Fitting an antibody to a Gordonia mangrovi lipoprotein

How can an antibody grip a surface where flexible, greasy methionines lie among acidic side chains and exposed loop backbone? Burying the methionines also strips water from their polar neighbours, which then need new hydrogen-bond partners. The target posing this problem is the putative host cell surface-exposed lipoprotein Ltp-like HTH region domain-containing protein of Gordonia mangrovi, possibly just one domain of it.

Target sequence: MMGMSKQGLIRQLSSDAGDGFSVKDATVAVNHIEQQGDVDWNAEAVEAGQAYLDMMGMSRSGLIQQLTSDAGDQFTLEQATYAADQLGV

Starting antibody Fv: VH: EVQLVESGGGLVQPGGSLRLSCAASGFTSDYYVTHWVRQAPGKGLEWVASIGGQGSNTYYADSVKGRFTISADTSKNTAYLQMNSLRAEDTAVYYCARLPFPSDETGQGRAYYWGQGTLVTVSS VL: DIQMTQSPSSLSASVGDRVTITCRASQSISRFFAWYQQKPGKAPKLLIYSAFILQSGVPSRFSGSRSGTDFTLTISSLQPEDFATYYCQQLSSTFASITFGQGTKVEIK

Predicted structure:
Amino acid sequence: MMGMSKQGLIRQLSSDAGDGFSVKDATVAVNHIEQQGDVDWNAEAVEAGQAYLDMMGMSRSGLIQQLTSDAGDQFTLEQATYAADQLGV
Amino acid sequence: EVQLVESGGGLVQPGGSLRLSCAASGFTSDYYVTHWVRQAPGKGLEWVASIGGQGSNTYYADSVKGRFTISADTSKNTAYLQMNSLRAEDTAVYYCARLPFPSDETGQGRAYYWGQGTLVTVSS
Amino acid sequence: DIQMTQSPSSLSASVGDRVTITCRASQSISRFFAWYQQKPGKAPKLLIYSAFILQSGVPSRFSGSRSGTDFTLTISSLQPEDFATYYCQQLSSTFASITFGQGTKVEIK
């Protein structure tokens, strides 16, 4: 899943550039994938967090802000906190 | 206003050296990646090197490893590309580009910002 | 190493045509996939980031999509100002390296 949050995937599927799914349809599709148990959002948050730390030194608060930002990754605070804990920051 | 300004390009003989600068202003994010990307006349874009905003991790294209060094001075908000042992195939317009991460209040999301480029010509 | 195979290398189209440009990644893909427009003598201009998100100020006729390792840039109704070369770009998942496609030159009939 390339370290993508639930909201990030909905945003990717529902691009407003003319050819995407509606937000409603994208949300339904992502909810379906989630309900099948085929996605672990905590694991995706760890993957995304590791990528940032591999490039640059981020503080715990900086990493959590990056992972939760509305303009960025849009993980939940719980998911971002989980990732920060697992990555040892 | 976000701005990247490259400087330091010029004419140099094969085997010579140049140092390029990329001065950044208007960015509010503490976290970003800076890239150098070059474009030979009439050719496509080629990635050269990358550095994290804190200056700790650097990466290079195979074509420049051992000859080029990317660095940064965060106090001056400036990145550098030291180019040694220059060859004719290094002739290009060199762009710096910055990817700020969305940790600031201005909404400078994940957009890449590019400078105007600086020309490096390696010729006898 | 990730390779980006961009196609076509060039095309000619009329104003109003729907234009599609594709990039195929050789494997593993970062969500940091972008499309750029470059006009002669100018720096590349970001059109789309994260494969599908339109950069501020870019006309809505531009769109991006992804299917697996295949990425598509679409111009729904080509305009005279869209004459340019278009590049796809992938940033590795560690942000360590960038791969560009070879470019697609779009000429307007």
């Amino acid at each position: 899943m390339m370290g993508m949050s639930k909201q990030g995937l909905i945003r990717q599927l529902s691009s407003d550039a003319g050819d995407g799914f509606s937000v409603k349809d994208a949300t339904v599709a992502v909810n379906h994938i989630e309900q099948q148990g085929d996605v672990d959002w905590n694991a995706e948050a760890v993957e995304a967090g590791q990528a940032y730390l591999d490039m640059m030194g981020m503080s715990r608060s900086g990493l959590i802000q990056q992972l939760t930002s509305d303009a960025g990754d849009q993980f939940t605070l719980e998911q971002a906190t989980y990732a920060a804990d697992q990555l040892g920051v | 206003e976000v701005q990247l300004v490259e400087s330091g390009g010029g004419l140099v003989q094969p085997g010579g050296s140049l140092r390029l600068s990329c001065a950044a202003s208007g960015f509010t994010s503490d976290y970003y990646v800076t890239h150098w990307v070059r474009q030979a006349p009439g050719k496509g874009l080629e990635w050269v090197a990358s550095i994290g905003g804190q200056g700790s991790n650097t990466y290079y294209a195979d074509s420049v490893k051992g000859r080029f060094t990317i660095s940064a001075d965060t106090s001056k908000n400036t990145a550098y590309l030291q180019m040694n042992s220059l060859r004719a195939e290094d002739t290009a317009v060199y762009y710096c580009a910055r990817l700020p991460f969305p940790s600031d209040e201005t909404g400078q999301g994940r957009a890449y910002y590019w400078g105007q480029g600086t020309l490096v010509t390696v010729s006898s | 190493d990730i390779q980006m195979t961009q196609s076509p290398s060039s095309l000619s189209a009329s104003v109003g045509d729907r234009v599609t440009i594709t990039c195929r990644a050789s494997q593993s893909i970062s969500r940091f996939f972008a499309w750029y427009q470059q006009k002669p003598g100018k720096a590349p201009k970001l059109l789309i980031y994260s494969a599908f998100i339109l950069q501020s100020g870019v006309p809505s006729r531009f769109s991006g999509s992804r299917s697996g390792t295949d990425f598509t840039l679409t111009i729904s109704s080509l305009q005279p100002e869209d004459f340019a070369t278009y590049y796809c770009q992938q940033l590795s998942s560690t942000f360590a390296s960038i791969t560009f496609g070879q470019g697609t030159k779009v000429e307007i009939k």

Every structure and effect here comes from prediction, and no binding has been measured. Numbering is sequential along each chain.

At the start, heavy-chain Y31, V33, N57, Y59 and F101 cover target M55, M56 and M58, while heavy-chain R110 and light-chain R31 form salt bridges with target D73. Each round is made on, and compared with, the working design, meaning the best so far.

Round 1 changes heavy-chain G to R at position 52 and light-chain T to W at position 94. The modelled interface deteriorates sharply. Both original residues graze target M55, and the variant cannot be placed reliably. Bulky replacements may crowd that methionine.

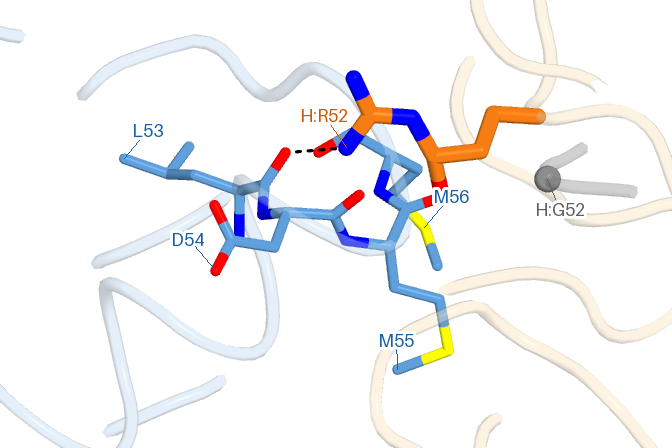
Heavy-chain G to R at position 52 near target M55 and M56, with the old side chain gray, the new orange and the target blue. Throughout, dashed lines are the polar contacts of just the one model drawn; the text counts only contacts that most of the models share.

Round 2 changes heavy-chain N to Y at position 57 and F to R at position 101. Predicted affinity decreases greatly. The asparagine hydrogen-bonds to the backbone of target D54, and the phenylalanine rests on target Y52, M56 and Q66. No dependable pose emerges, but burying a charge in place of that ring is plausibly costly.

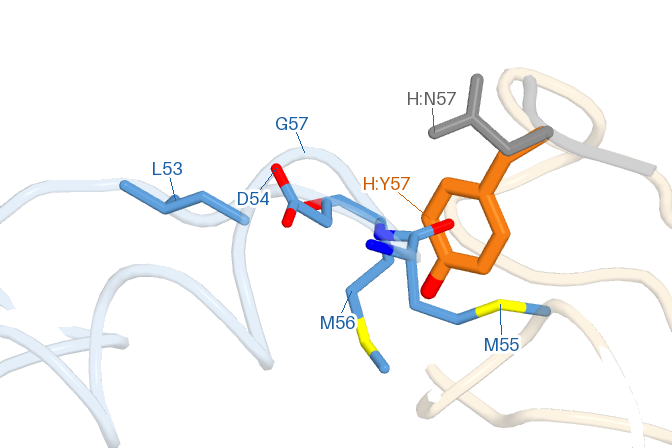
Heavy-chain N to Y at position 57, laid onto the earlier pose beside target D54 and M55.

Round 3 changes heavy-chain Y to K at position 32 and Y to A at position 59, giving a much poorer predicted binder. The first tyrosine brushes target M56 and the second lies against target M55. The new contacts are uncertain, though both methionines may lose aromatic cover.

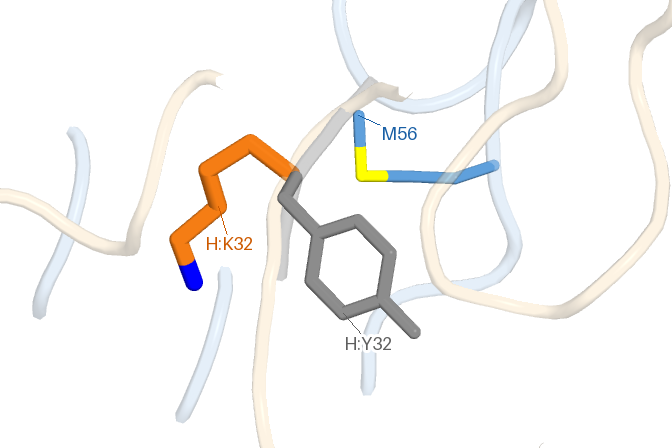
Heavy-chain Y to K at position 32, laid onto the earlier pose beside target M56.

Round 4 changes heavy-chain S to R at position 103 and R to S at position 110. This is predicted to impair binding. The original serine skims target Q65 and Q66, while the original arginine bonds to target Y52 and D73. The pose is unresolved, but an arginine elsewhere in CDR-H3 appears to be no substitute.

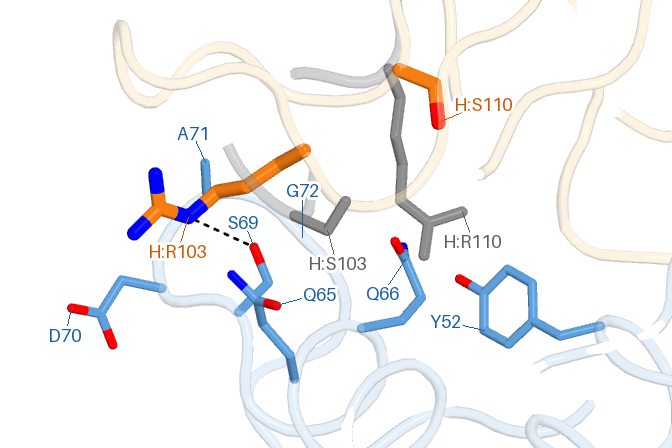
Heavy-chain S to R at position 103 and R to S at position 110, with target Y52, Q65 and Q66.

Round 5 changes light-chain R to Y at position 31 and T to I at position 94. The pair is computed to be unfavorable and yields no trustworthy pose. The arginine engages target D73 and the backbone of G3, and neutral tyrosine cannot keep the salt bridge. The isoleucine, replacing a light touch on target A51 and M55, may also matter.

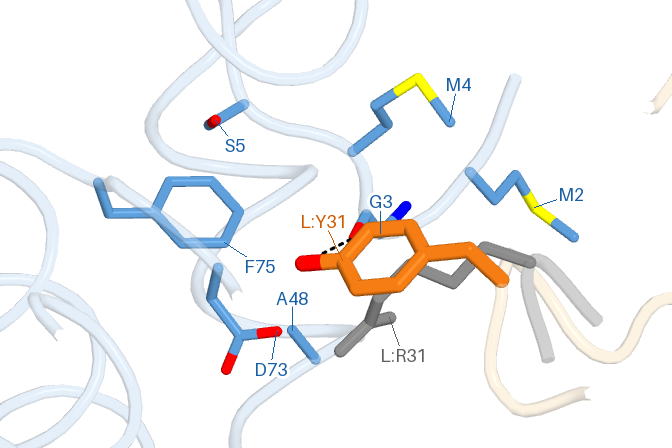
Light-chain R to Y at position 31, with target G3 and D73.

Round 6 changes heavy-chain Y to W at position 31 and F to W at position 101. Predicted affinity decreases steeply. Both original rings press on target M56, and the tyrosine hydrogen-bonds to target S59. The variant's placement is unclear, but tryptophan may be too large for either site.

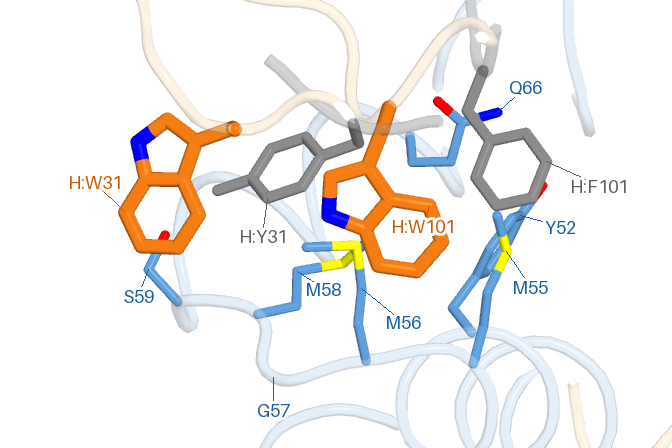
Heavy-chain Y to W at position 31 and F to W at position 101, with target Y52, M56 and S59.

Round 7 changes heavy-chain G to M at position 52 and R to S at position 110. The modelled interface deteriorates badly, leaving no reliable pose. The arginine's salt bridge to target D73 is again removed. Both larger replacements for the glycine accompany large losses, suggesting little room beside target M55 and M56.

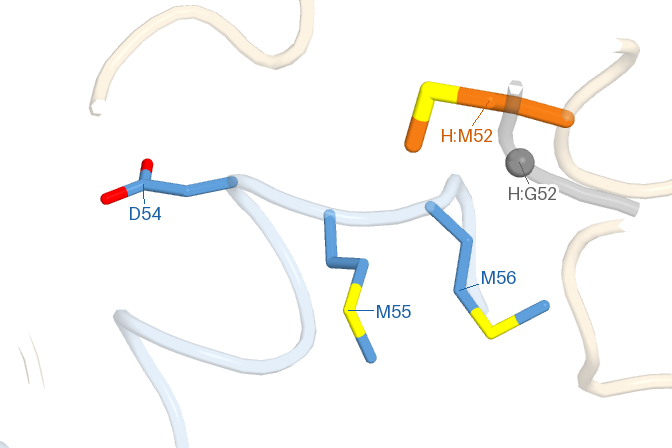
Heavy-chain G to M at position 52, with target D54, M55 and M56.

Round 8 changes light-chain F to Q at position 52 and F to M at position 95. Predicted affinity is essentially unchanged. The glutamine loosens contact with target S15, while the methionine keeps target Y52 and adds A51. The pose shifts, bringing light-chain R66 against target Q12. Gains and losses may cancel, and the starting antibody remains the working design.

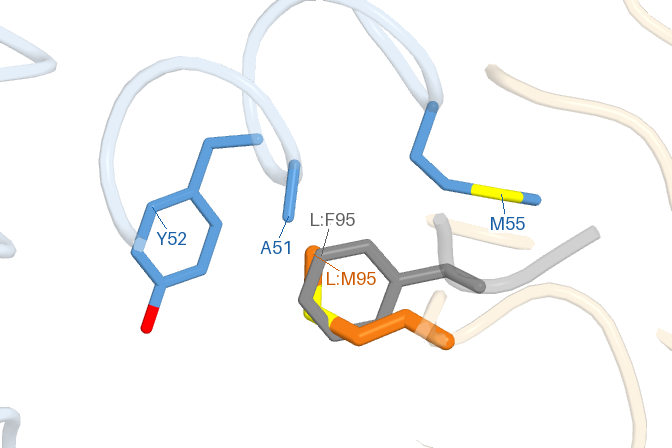
Light-chain F to M at position 95, with target A51, Y52 and M55.

Round 9 changes heavy-chain G to N at position 55 and light-chain S to T at position 93. The modelled interface improves. Where glycine has no steady contact, asparagine hydrogen-bonds to the backbone of target L53 and D54 and lies against M56 and G57. Its short amide suits exposed peptide groups. In the shifted pose, heavy-chain Q54 and N55 both pair backbone to backbone with target M56. The threonine, a methyl group larger than serine, reaches target M55 as heavy-chain Y59 leaves it. Either change may contribute, and both enter the working design.

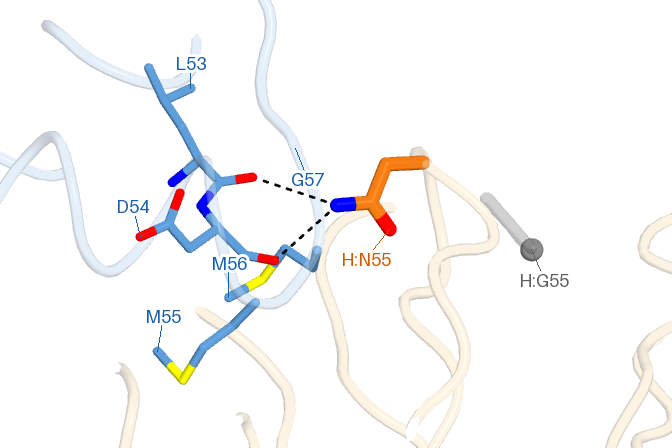
Heavy-chain G to N at position 55 beside target L53 through G57, with the old binder laid onto the new pose.

Round 10 changes heavy-chain R to L at position 110 and light-chain A to V at position 96. The result is a poorer predicted binder. Leucine gives up the bonds to target Y52 and D73 and merely grazes Q66. Valine gains contact with target M55, apparently too little to repay the polar losses.

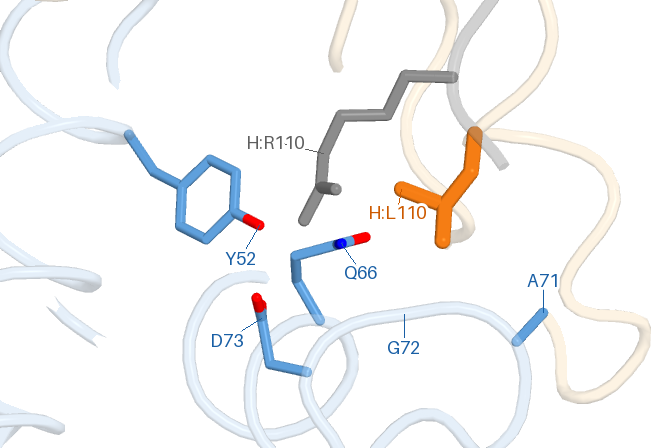
Heavy-chain R to L at position 110, with target Y52, Q66 and D73.

Round 11 changes heavy-chain V to I at position 33 and R to Y at position 110. Predicted affinity increases. Tyrosine gives up the salt bridge but hydrogen-bonds to target Y52, Q66 and D73 and rests on G72. Set beside serine and leucine, it suggests that reach and a polar tip matter more here than charge. Isoleucine touches target M55, where valine touches M56 too. Their separate effects are unknown, and both are carried forward.

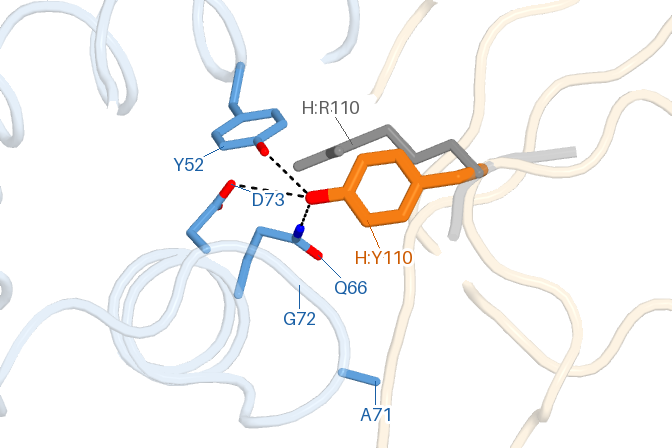
Heavy-chain R to Y at position 110, with target Y52, Q66, G72 and D73.

Round 12 changes heavy-chain S to G at position 103 and D to E at position 104. This is computed to be strongly unfavorable. Only a faint touch on target Q65 is lost directly, although the pose shifts and light-chain A96 leaves target M55. These contacts hardly explain the size of the loss, and glycine may make CDR-H3 too flexible.

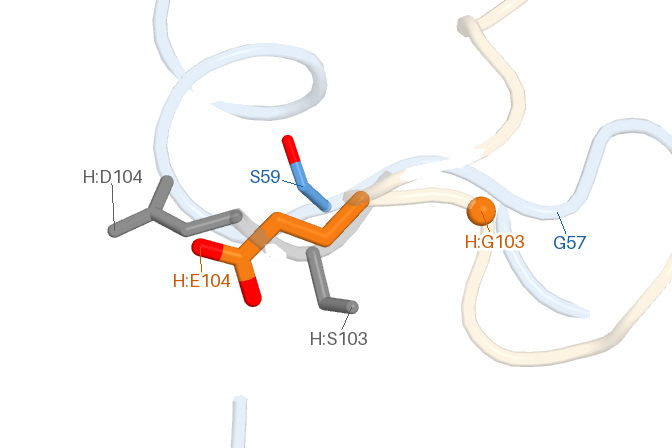
Heavy-chain S to G at position 103 and D to E at position 104, with target G57 and S59 and the old binder laid onto the new pose.

Round 13 changes heavy-chain Y to F at position 32 and light-chain F to P at position 32. The variant is a far poorer predicted binder, with no settled placement. The original rings only brush target M56 and Y52, respectively, so contacts explain little. Proline might distort CDR-L1.

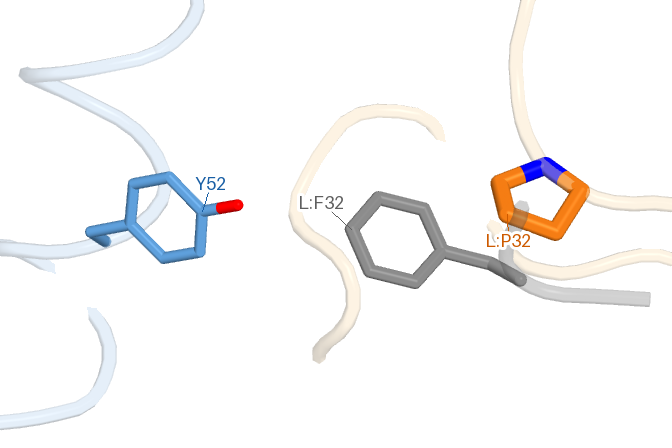
Light-chain F to P at position 32, with target Y52.

Round 14 changes heavy-chain Y to V at position 31 and I to Q at position 33. Together they are predicted to impair binding severely. The tyrosine spans target M58, S59 and G62, and the isoleucine covers target M55. The new geometry is uncertain, but valine probably falls short, and polar glutamine may suit methionine poorly.

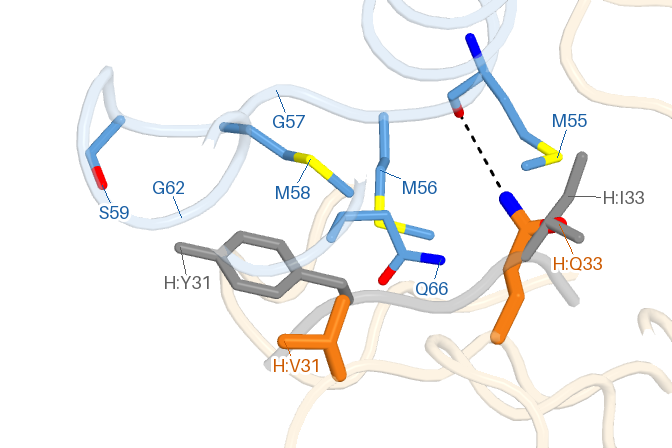
Heavy-chain Y to V at position 31 and I to Q at position 33, with target M55, M58 and S59.

Round 15 changes light-chain R to K at position 31 and T to S at position 93. Predicted affinity decreases. Lysine keeps the salt bridge to target D73 but loses the bond that arginine's broader head makes to the G3 backbone. Serine lets go of target M55, and heavy-chain Q54 and Y59 lose bonds to the target backbone. Even conservative changes can be felt across an interface.

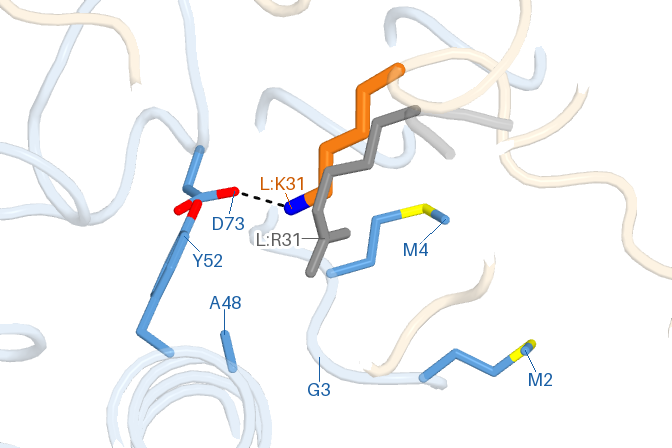
Light-chain R to K at position 31, with target G3 and D73.

Round 16 changes heavy-chain D to I at position 30 and P to V at position 102. The pair is computed to be favorable. Valine keeps proline's contact with target Q66, adds Q65, and hydrogen-bonds to Q66 through its backbone, perhaps because removing the ring frees the backbone amide. Neither residue at heavy-chain position 30 makes steady contact, but neighbouring heavy-chain Y31 gains a bond to the backbone of target S59. Both changes join the working design.

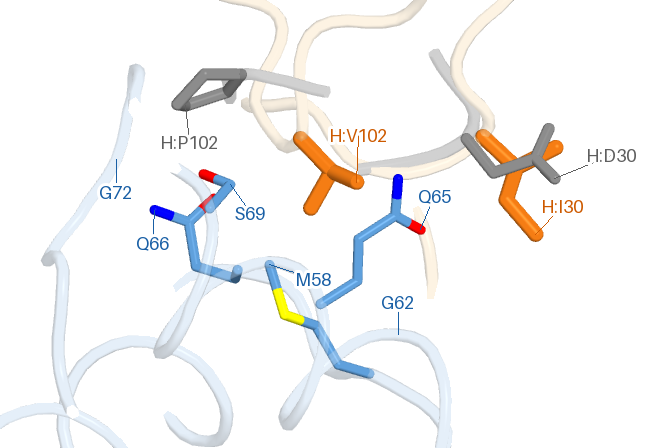
Heavy-chain D to I at position 30 and P to V at position 102, with target M58, Q65 and Q66.

Round 17 changes heavy-chain D to E at position 104 and G to P at position 109. The modelled interface holds about level. Neither old residue has a steady contact, whereas glutamate skims target Q65 and proline meets A71. Light-chain A96 loses target M55, and neither change is kept. Glutamate's apparent tolerance here points tentatively to glycine as the trouble in round 12.

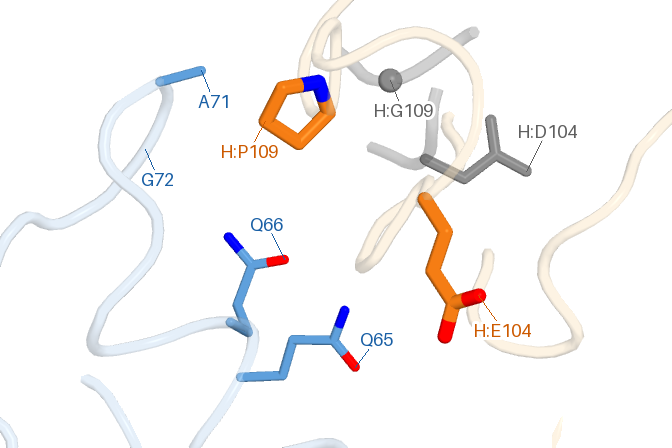
Heavy-chain D to E at position 104 and G to P at position 109, with target Q65 and A71.

Round 18 changes heavy-chain G to N at position 53 and light-chain F to R at position 95. The modelled interface deteriorates. Asparagine, like glycine, grazes target M56, and neither light-chain residue holds a steady contact. The cause may be indirect, since light-chain R66 and A96 lose target Q12 and M55, respectively.

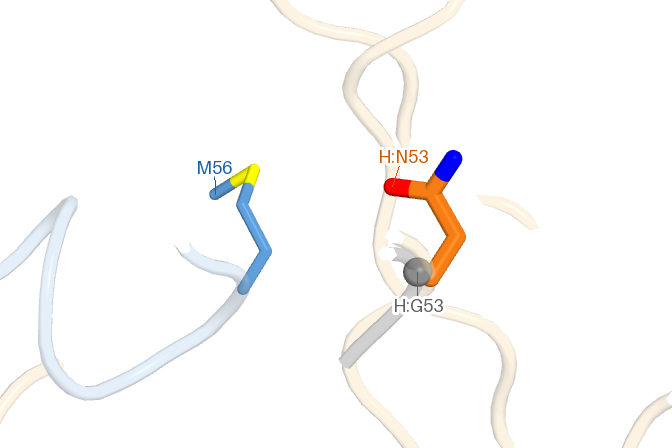
Heavy-chain G to N at position 53, with target M56.

The best design overall comes from round 16 and retains the changes of rounds 9 and 11. It is a far better predicted binder than the start, with an interface modelled at moderate confidence.

Final sequence: VH: EVQLVESGGGLVQPGGSLRLSCAASGFTSIYYITHWVRQAPGKGLEWVASIGGQNSNTYYADSVKGRFTISADTSKNTAYLQMNSLRAEDTAVYYCARLPFVSDETGQGYAYYWGQGTLVTVSS VL: DIQMTQSPSSLSASVGDRVTITCRASQSISRFFAWYQQKPGKAPKLLIYSAFILQSGVPSRFSGSRSGTDFTLTISSLQPEDFATYYCQQLSTTFASITFGQGTKVEIK

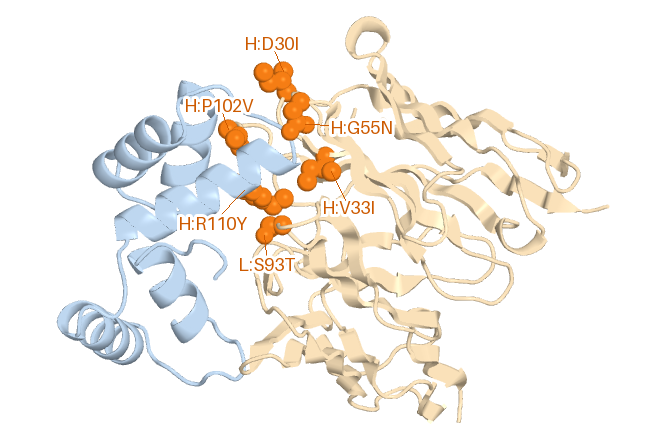
The whole final complex, with the target pale blue, the binder pale orange and side chains that differ from the start as orange spheres.

For this target, the predictions favor nonpolar cover for the methionines, edged by hydrogen bonds to backbone. Because all changes come in pairs, preferences at single positions are inferences. Heavy-chain I33 and F101 cover target M55 and M56, helped at M55 by the small light-chain T93 and A96. Heavy-chain Q54, N55, N57 and Y59 supply polar partners for the target backbone from L53 to M56, and heavy-chain Y31 offers a ring to target M58 and hydrogen bonds to S59. Target Q66 is served by valine at heavy-chain 102 and a long, polar-tipped tyrosine at heavy-chain 110, and target D73 by arginine at light-chain 31.

The predictions disfavor bulk at heavy-chain 52, oversized or nonaromatic residues at heavy-chain 31 and 101, and short or purely nonpolar ones at heavy-chain 110. They also counsel against glycine at heavy-chain 103 and proline at light-chain 32, where loop shape may matter more than direct contact.